The target was a death domain-containing protein from nematodes of the Strongyloidea, and the sequence used may represent a single domain of it. Its binding site was a largely helical surface, rich in leucine and bordered by polar and charged side chains.

Target sequence: MTSLDTNLADLSLKTSQLLANCLSSGDLWLKIVDTKRNSIYYMSEDEVERISREANPGESVLRAWGNRGQSVKDLLVRLQALSKHHGPAMDQAQLILSRKFSECGSNIVITQVP

The starting design was a three-helix minibinder of 63 residues: SDDDDDDDDEFARELARFFEVIADALEENADDDDAKELVEILRLMAGALSGDEESREKILRLA

The two are predicted to dock like this:
């Protein structure tokens, strides 16, 4: 069962393999990892080099991010950030996605007025 | 000219495929309207990244 909250390491075999193959194709995984050490998508140069020698680098990326606690939602946030600058339709879609993501991270403010 | 950013177009198509795989995975368990709407927007984003003007128009109408 896959939802926004599903951890990337807990994906079904079918889903995990399909996503891993996408990441491995055309070295998309290299474009999607982050070089900033404070990023939740960060991978060190040593880790990138080790993963680049594997038969399916995308599988290793998903496992590493899942082991850090990242979910399908976190993956979509990264893809959303990489897809901006594609015109007004994409700007609108990103607003719609942001509303969907905020439903997972409740913004309930409990106000007690004395 | 439409030939000066061919590598960026390939990246957009790669992202589009990725959005489609995620949409497919989420659709298997999409049993309410909110989940179905999420799947639809992801597929429309994939279309928009692939240059499909119908997908772009549909996204703008969802406002």
């Amino acid at each position: 069962m896959t939802s926004l909250d599903t951890n990337l390491a807990d994906l079904s075999l079918k889903t995990s393999q399909l996503l891993a193959n996408c990441l491995s194709s055309g070295d998309l995984w290299l474009k999607i990892v982050d070089t900033k050490r404070n990023s939740i998508y960060y991978m060190s140069e040593d880790e990138v080099e080790r993963i680049s020698r594997e038969a399916n680098p995308g599988e290793s990326v998903l496992r590493a991010w899942g082991n850090r606690g990242q979910s399908v939602k976190d993956l979509l946030v990264r893809l959303q950030a990489l897809s901006k600058h594609h015109g007004p339709a994409m700007d609108q879609a990103q607003l719609i996605l942001s509303r969907k993501f905020s439903e997972c991270g409740s913004n309930i403010v409990i106000t007690q007025v004395p | 000219s439409d030939d000066d950013d061919d590598d960026d177009d390939e990246f957009a198509r790669e992202l589009a495929r990725f959005f489609e795989v995620i949409a497919d995975a989420l659709e298997e368990n999409a049993d309410d309207d909110d989940a179905k709407e999420l799947v639809e927007i992801l597929r429309l984003m994939a279309g928009a990244l692939s240059g499909d003007e119908e997908s772009r128009e549909k996204i703008l109408r969802l406002a």

All structures were computed, and every effect on binding was inferred from the predicted interface rather than measured. Each mutant was built from, and compared with, the best design so far, called the baseline.

The first mutant combined L38I and L42M in the binder's second helix, where Leu38 rested against target Leu4, and Leu42 against target Leu76 and Leu97. It was predicted to be a poorer binder than the baseline and was set aside. Ile38 met Leu97 instead of Leu4, while Met42 kept only Leu76. Although binder Ile41 also reached Leu97, the rearranged side chains probably fitted this nonpolar surface less well than the leucines had.

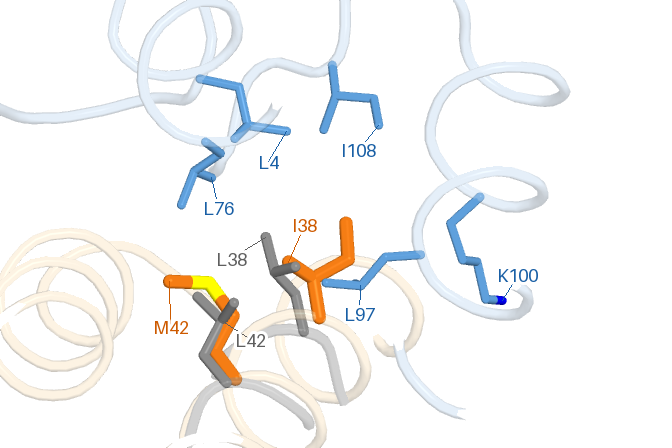
L38I and L42M near target Leu4, Leu76 and Leu97, with old side chains in gray, new ones in orange and target residues in blue. These views use one predicted model apiece and draw its polar contacts as dashes; the text counts only contacts that most of the models share.

Next came E14D and L26I in the first helix. Glu14 lay against target Leu28 and formed a salt bridge with target Lys31, while Leu26 touched target Thr2 and Ser3. With these changes, the complex was expected to form less readily, and neither was kept. The shorter Asp14 retained Leu28 but lost the bridge, and Ile26, which branches closer to the backbone, only grazed Thr2 and Leu4. Either loss could have been responsible.

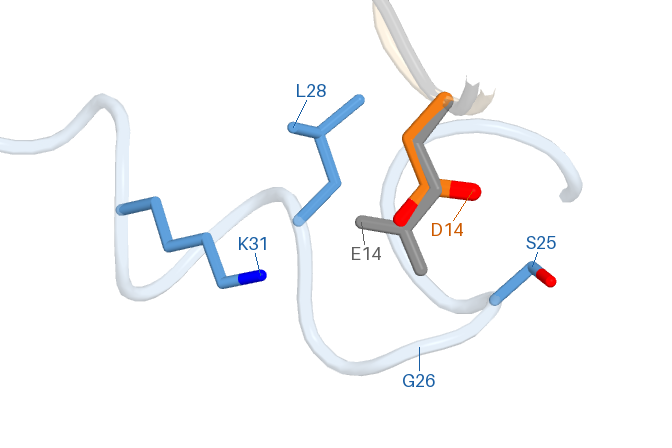
E14D with target Ser25, Gly26, Leu28 and Lys31.

At the binder's C-terminus, L62I and A63L replaced residues that contacted target Ile96 and Gln92, respectively. The pair was predicted to be neutral for binding, so the baseline stood. Ile62 stayed against Ile96, Leu63 spread across Gln92, Leu95 and Ile96, and binder Ile59 and Leu60 gained backbone hydrogen bonds to Gln92. Extra contacts at a chain end, which is often mobile, may have been worth little.

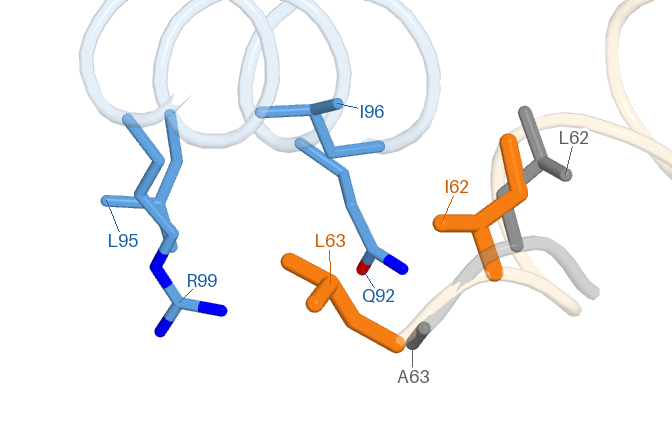
L62I and A63L with target Gln92, Leu95, Ile96 and Arg99.

L49R and I59K placed positive charges in the second and third helices. Leu49 had lain against target Ser83, His86 and Met90, and Ile59 against target Ala89, Gln92 and Ala93. The mutant showed far poorer predicted binding and was dropped. No reliable arrangement of the complex emerged, so new contacts could not be assigned. Burying a charge without a partner is costly, and this plausibly applied at one or both of these uncharged patches.

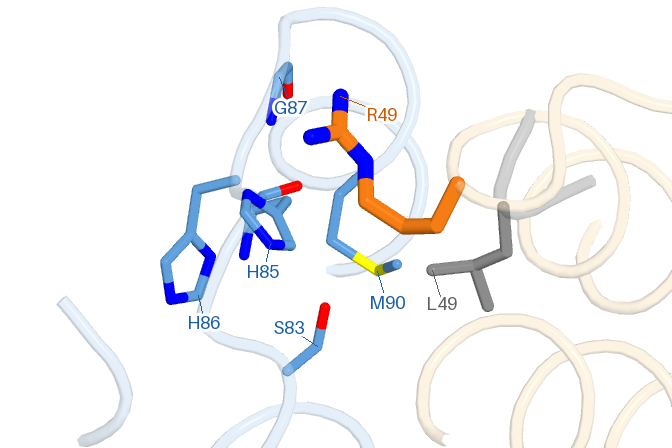
L49R with target Ser83, His86 and Met90.

Another mutant paired F18Y with L42M. Binder Phe18 sat among target Leu19, Cys22, Leu23, Ile32, Leu75 and Leu79, while Leu42 spanned target Leu76 and Leu97. The predicted outcome was a large loss of affinity, and the baseline was retained. The binder docked differently, with Tyr18 against Leu4 and Leu76, and Met42 just brushing Cys22 and Leu28. The nonpolar pocket probably could not accommodate the tyrosine hydroxyl, although L42M had also been part of an earlier setback and may have contributed.

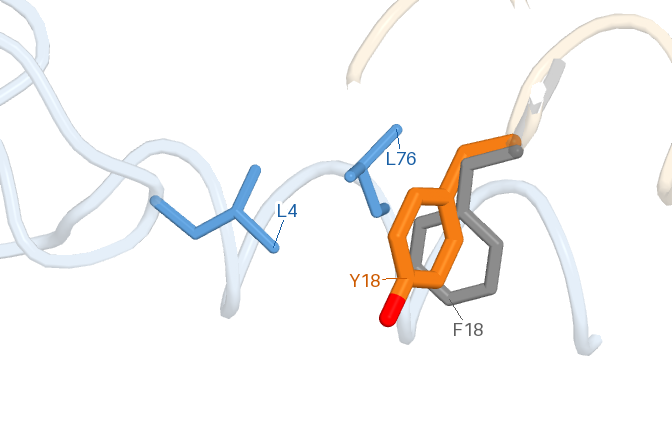
F18Y with target Leu4 and Leu76, the old binder superimposed on the new pose.

L26N alone altered the binder leucine that leaned on target Thr2 and Ser3. This mutant was likely a far poorer binder than the baseline and was discarded. The complex could no longer be modelled with confidence. Asparagine is close to leucine in size, but it is polar and less favorable in a helix. Together with the weak contacts of Ile26, this suggested that the position needed both the nonpolar character and the reach of leucine.

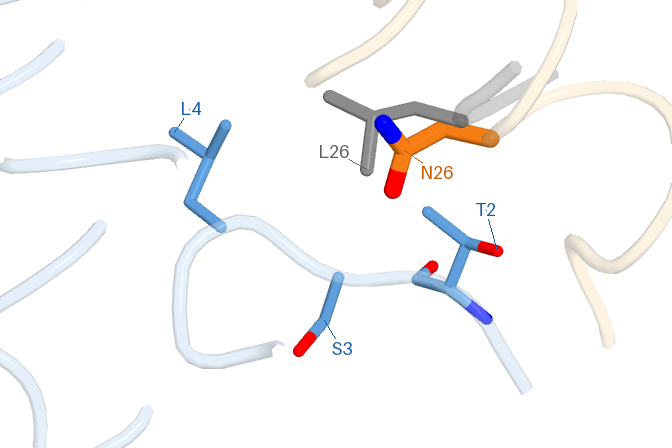
L26N with target Thr2, Ser3 and Leu4.

I22F and E28W introduced aromatic rings into the first helix. Ile22 had touched target Leu75 and Leu76, and Glu28 had formed a salt bridge with target Lys14. The complex was predicted to form much less readily, so both changes were abandoned. Phe22 added contacts with Leu19 and Val72, and Trp28 lay against Lys14 and Leu18 without the bridge. Meanwhile, binder Glu14, Phe19 and Leu26 lost touch with target Leu28, Leu76 and Thr2, respectively. Added bulk may have kept the helix from seating properly along its length.

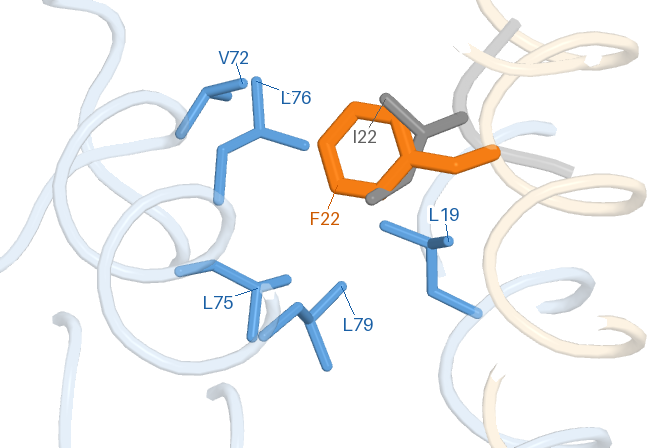
I22F with target Leu19, Val72, Leu75, Leu76 and Leu79.

Rings were also tried near the C-terminus, with L60F and L62Y. The original leucines touched target Ala89 and Ile96, respectively. The changes were judged neutral for predicted binding and were not adopted. Phe60 extended over Pro88, Ala89 and Gln92, while Tyr62 remained against Ile96. This edge of the interface apparently had room for large side chains but offered little in return.

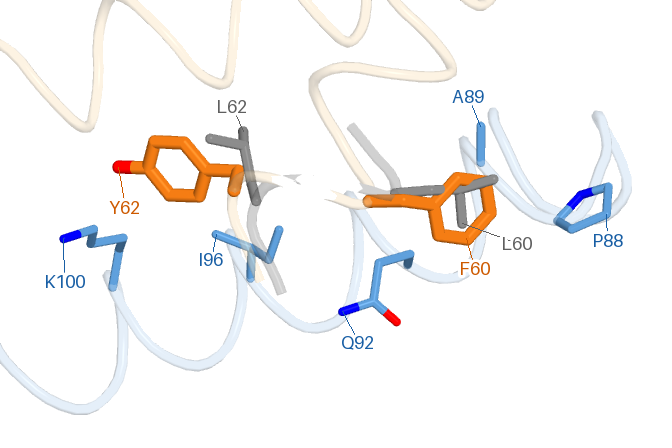
L60F and L62Y with target Pro88, Ala89, Gln92 and Ile96.

I22L was then combined with E37Q. Ile22 contacted target Leu75 and Leu76, and Glu37, in the second helix, made a salt bridge with target Lys100. The mutant showed essentially unchanged binding in the model, leaving the baseline in place. Leu22 traded Leu75 for Val72, and Gln37 held Lys100 through a hydrogen bond. Similar size at position 22 and a preserved polar link at position 37 probably made these roughly even exchanges.

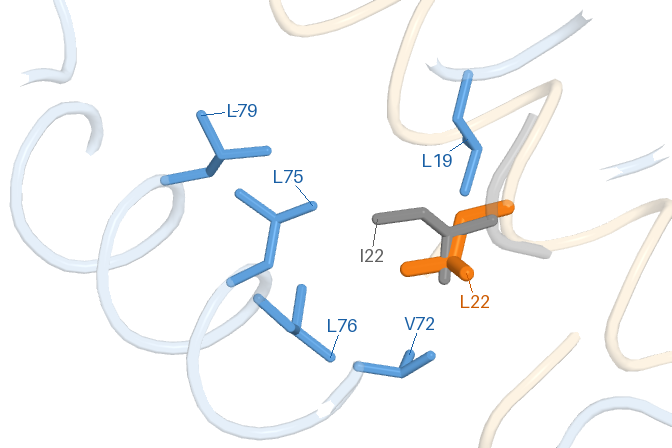
I22L with target Leu19, Val72, Leu75 and Leu76.

F19Y and V21I each enlarged a first-helix side chain slightly. Phe19 rested on target Leu76 and Leu79, and Val21 on target Leu18, Leu19 and Cys22. The prediction was a gain of affinity, and this mutant became the baseline. Both residues kept their nonpolar partners, and the Tyr19 hydroxyl added hydrogen bonds to Ser83 and the backbone of Leu79. Unlike position 18, position 19 had polar partners within reach of a hydroxyl. These bonds were a plausible source of the gain, though fuller packing by Ile21 could have shared in it.

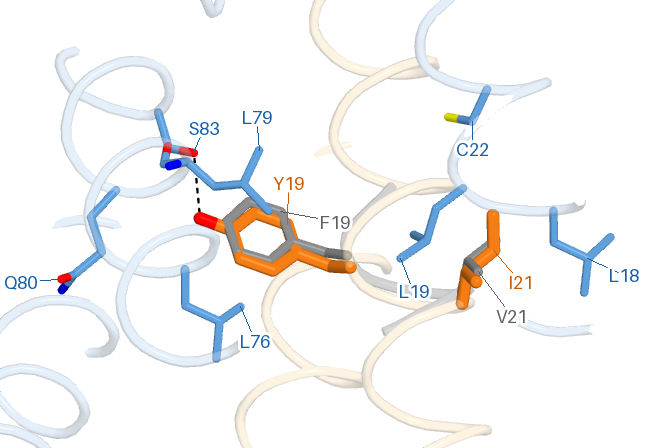
F19Y and V21I with target Leu18, Leu19, Cys22, Leu76, Leu79 and Ser83.

On this background came I21L and D34P. Ile21 touched target Leu18, Leu19 and Cys22. Asp34, early in the second helix, only skimmed target Lys100, and in the starting model it had lain near the like charge of target Glu103. The mutant was likely a better binder than the baseline and replaced it. Leu21 kept the same neighbors, Pro34 lightly touched Lys100, Glu103 and Cys104, and binder Leu38 exchanged Lys100 for Cys104. Leucine suits a helix better than isoleucine does, and proline removed an acid near Glu103, although binder Glu37 now approached that residue. The contacts did not show which change mattered more.

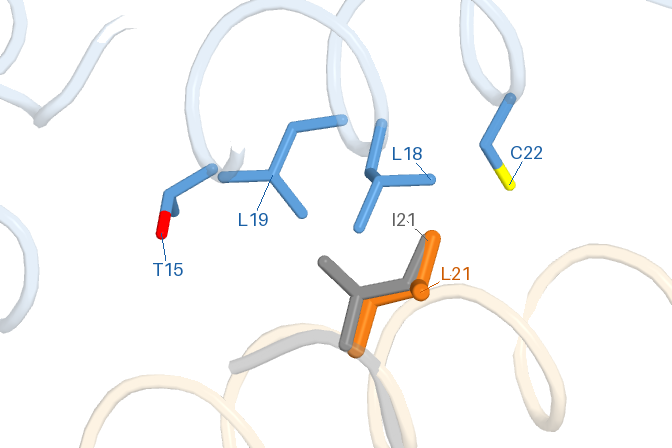
I21L with target Thr15, Leu18, Leu19 and Cys22.

E14N and R56K followed. Glu14 still touched target Leu28 and paired with Lys31, while Arg56, in the third helix, lay against target Ala89. The complex was expected to form about as readily as before, and the baseline was kept. Lys56 preserved the Ala89 contact. Asn14 lost the salt bridge but stayed against Leu28 and hydrogen-bonded to the backbone of Ser25. The bridge thus seemed replaceable, perhaps because the new bond compensated for it.

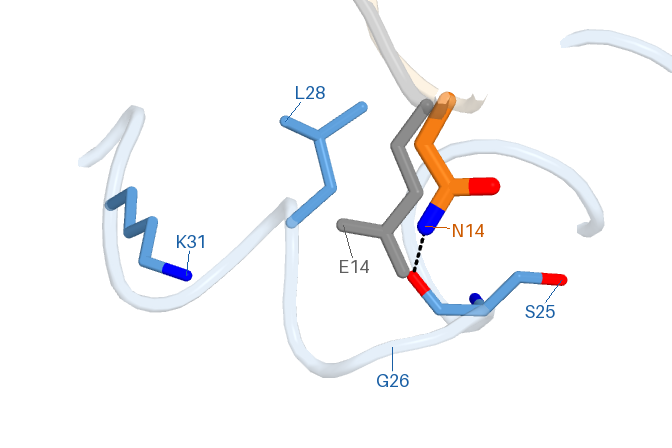
E14N with target Ser25, Gly26, Leu28 and Lys31.

R17Q removed the charge from a first-helix residue that made only glancing contact with target Cys22. The change was predicted to be neutral for binding and was not carried forward. Gln17 settled against Cys22, but this peripheral contact probably contributed little.

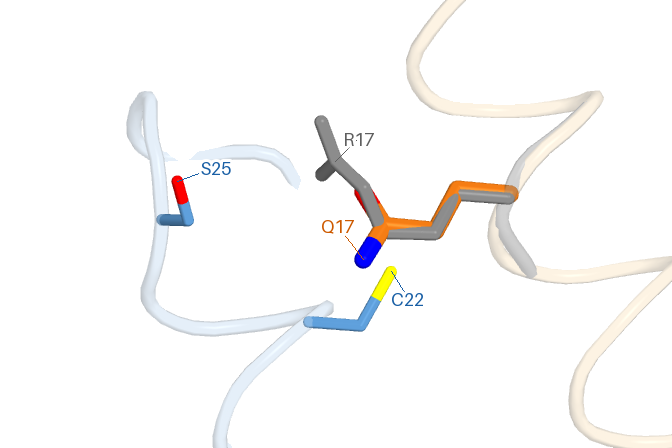
R17Q with target Cys22 and Ser25.

F18M replaced the binder ring enclosed by target Leu19, Cys22, Leu23, Leu75 and Leu79. The mutant showed better predicted binding and became the baseline. Met18 kept all these partners and also reached Leu28. As the only change, it could be credited with the gain. Its flexible, nonpolar chain probably followed the pocket's shape better than a rigid ring, without bringing in a hydroxyl as tyrosine had.

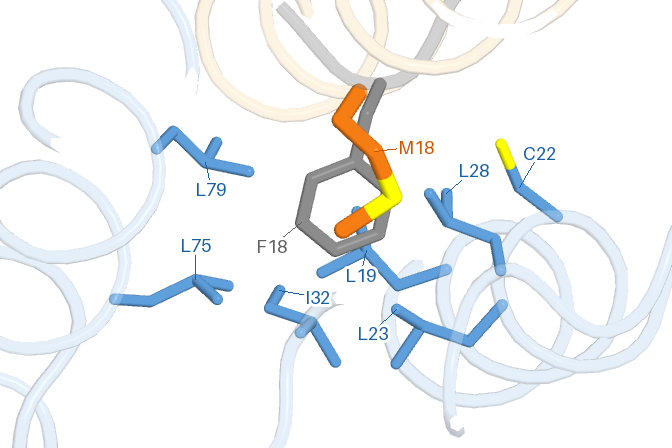
F18M with target Leu19, Cys22, Leu23, Leu28, Leu75 and Leu79.

D3N and D4Y altered the binder's acidic N-terminus, where neither aspartate had a persistent contact with the target. No change in affinity was predicted, and the aspartates were retained. The new residues likewise found no lasting partner, presumably because they lay too far from the site.

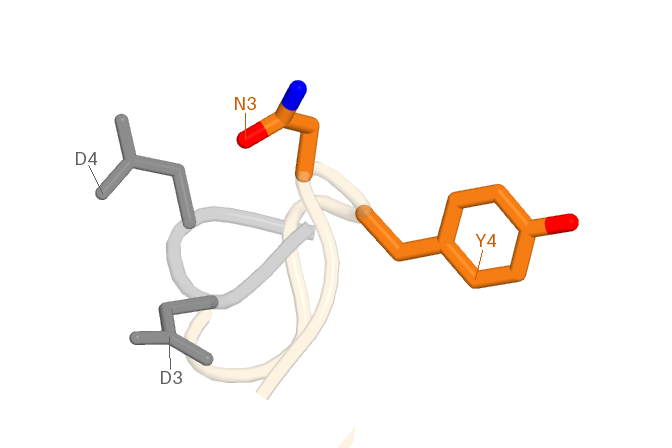
D3N and D4Y, with the old binder superimposed on the new pose and no target residue near enough to be drawn.

R17Y put a ring in place of the arginine that, in this baseline, rested against target Cys22. The mutant was likely on par with the baseline and was not adopted. Tyr17 made the same contact. The similar results for arginine, glutamine and tyrosine suggested a position largely indifferent to side-chain chemistry.

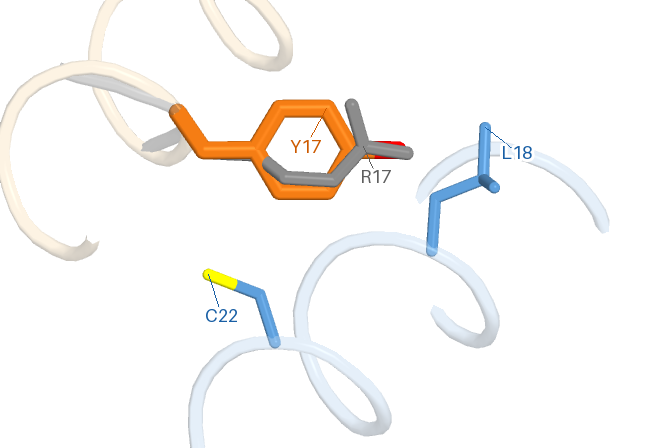
R17Y with target Leu18 and Cys22.

F11L was tested with L62M. Phe11, in the first helix, contacted target Leu28, Lys31 and Leu82, while Leu62 touched target Ile96 and made a backbone hydrogen bond with Gln92. The complex was predicted to form about as readily, so the baseline remained. Met62 preserved both interactions, whereas the smaller Leu11 only brushed its neighbors. Close packing at position 11 therefore appeared less important than packing farther along the helix.

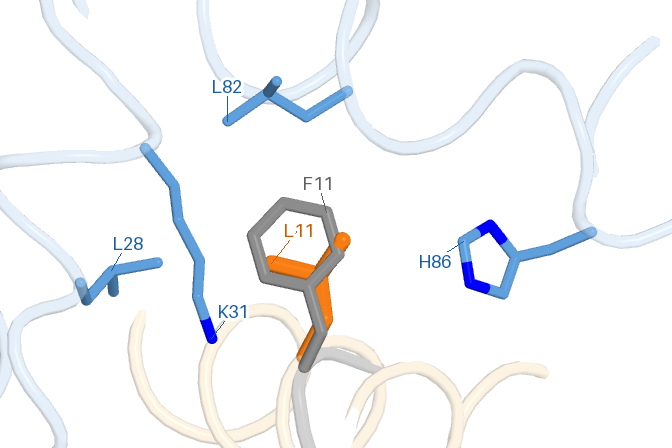
F11L with target Leu28, Lys31, Leu82 and His86.

The best design overall carried F18M, F19Y, V21L (by way of isoleucine) and D34P. It was predicted to bind far better than the starting design, and its interface was modelled with confidence.

Final sequence: SDDDDDDDDEFARELARMYELIADALEENADDDPAKELVEILRLMAGALSGDEESREKILRLA

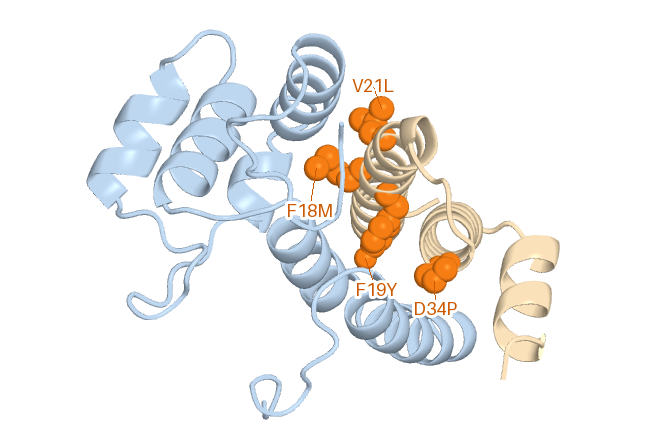
The final complex, with the target in pale blue, the binder in pale orange and the side chains that differ from the start as orange spheres.

The predictions favored a binder whose first helix laid closely fitting nonpolar side chains across the target's leucines. Position 18 did best with flexible methionine in the pocket around target Leu19, Leu23, Leu75 and Leu79. The best design also had tyrosine at 19, reaching target Ser83 and the backbone of Leu79 and Gln80, and leucine at 21, against Leu18, Leu19 and Cys22. Position 22 suited isoleucine or leucine, and position 26 favored leucine.

The second and third helices supplied the rest of the nonpolar face. Binder Leu38, Ile41, Leu42, Met45, Leu49 and Ile59 covered the surface running from target Leu4 and Leu76 to Met90, Ala93 and Leu97, while proline at 34 left one less acid near target Glu103. Positions 14 and 37 accepted hydrogen-bonding amides in place of acids, and changes at 11, 17, 56 and the chain ends made little predicted difference.

The clearest change to avoid was asparagine at 26. On the evidence of paired changes, the predictions also disfavored a hydroxyl at 18, large rings at 22 and 28, positive charges at 49 and 59, and reshaping the leucines at 38 and 42.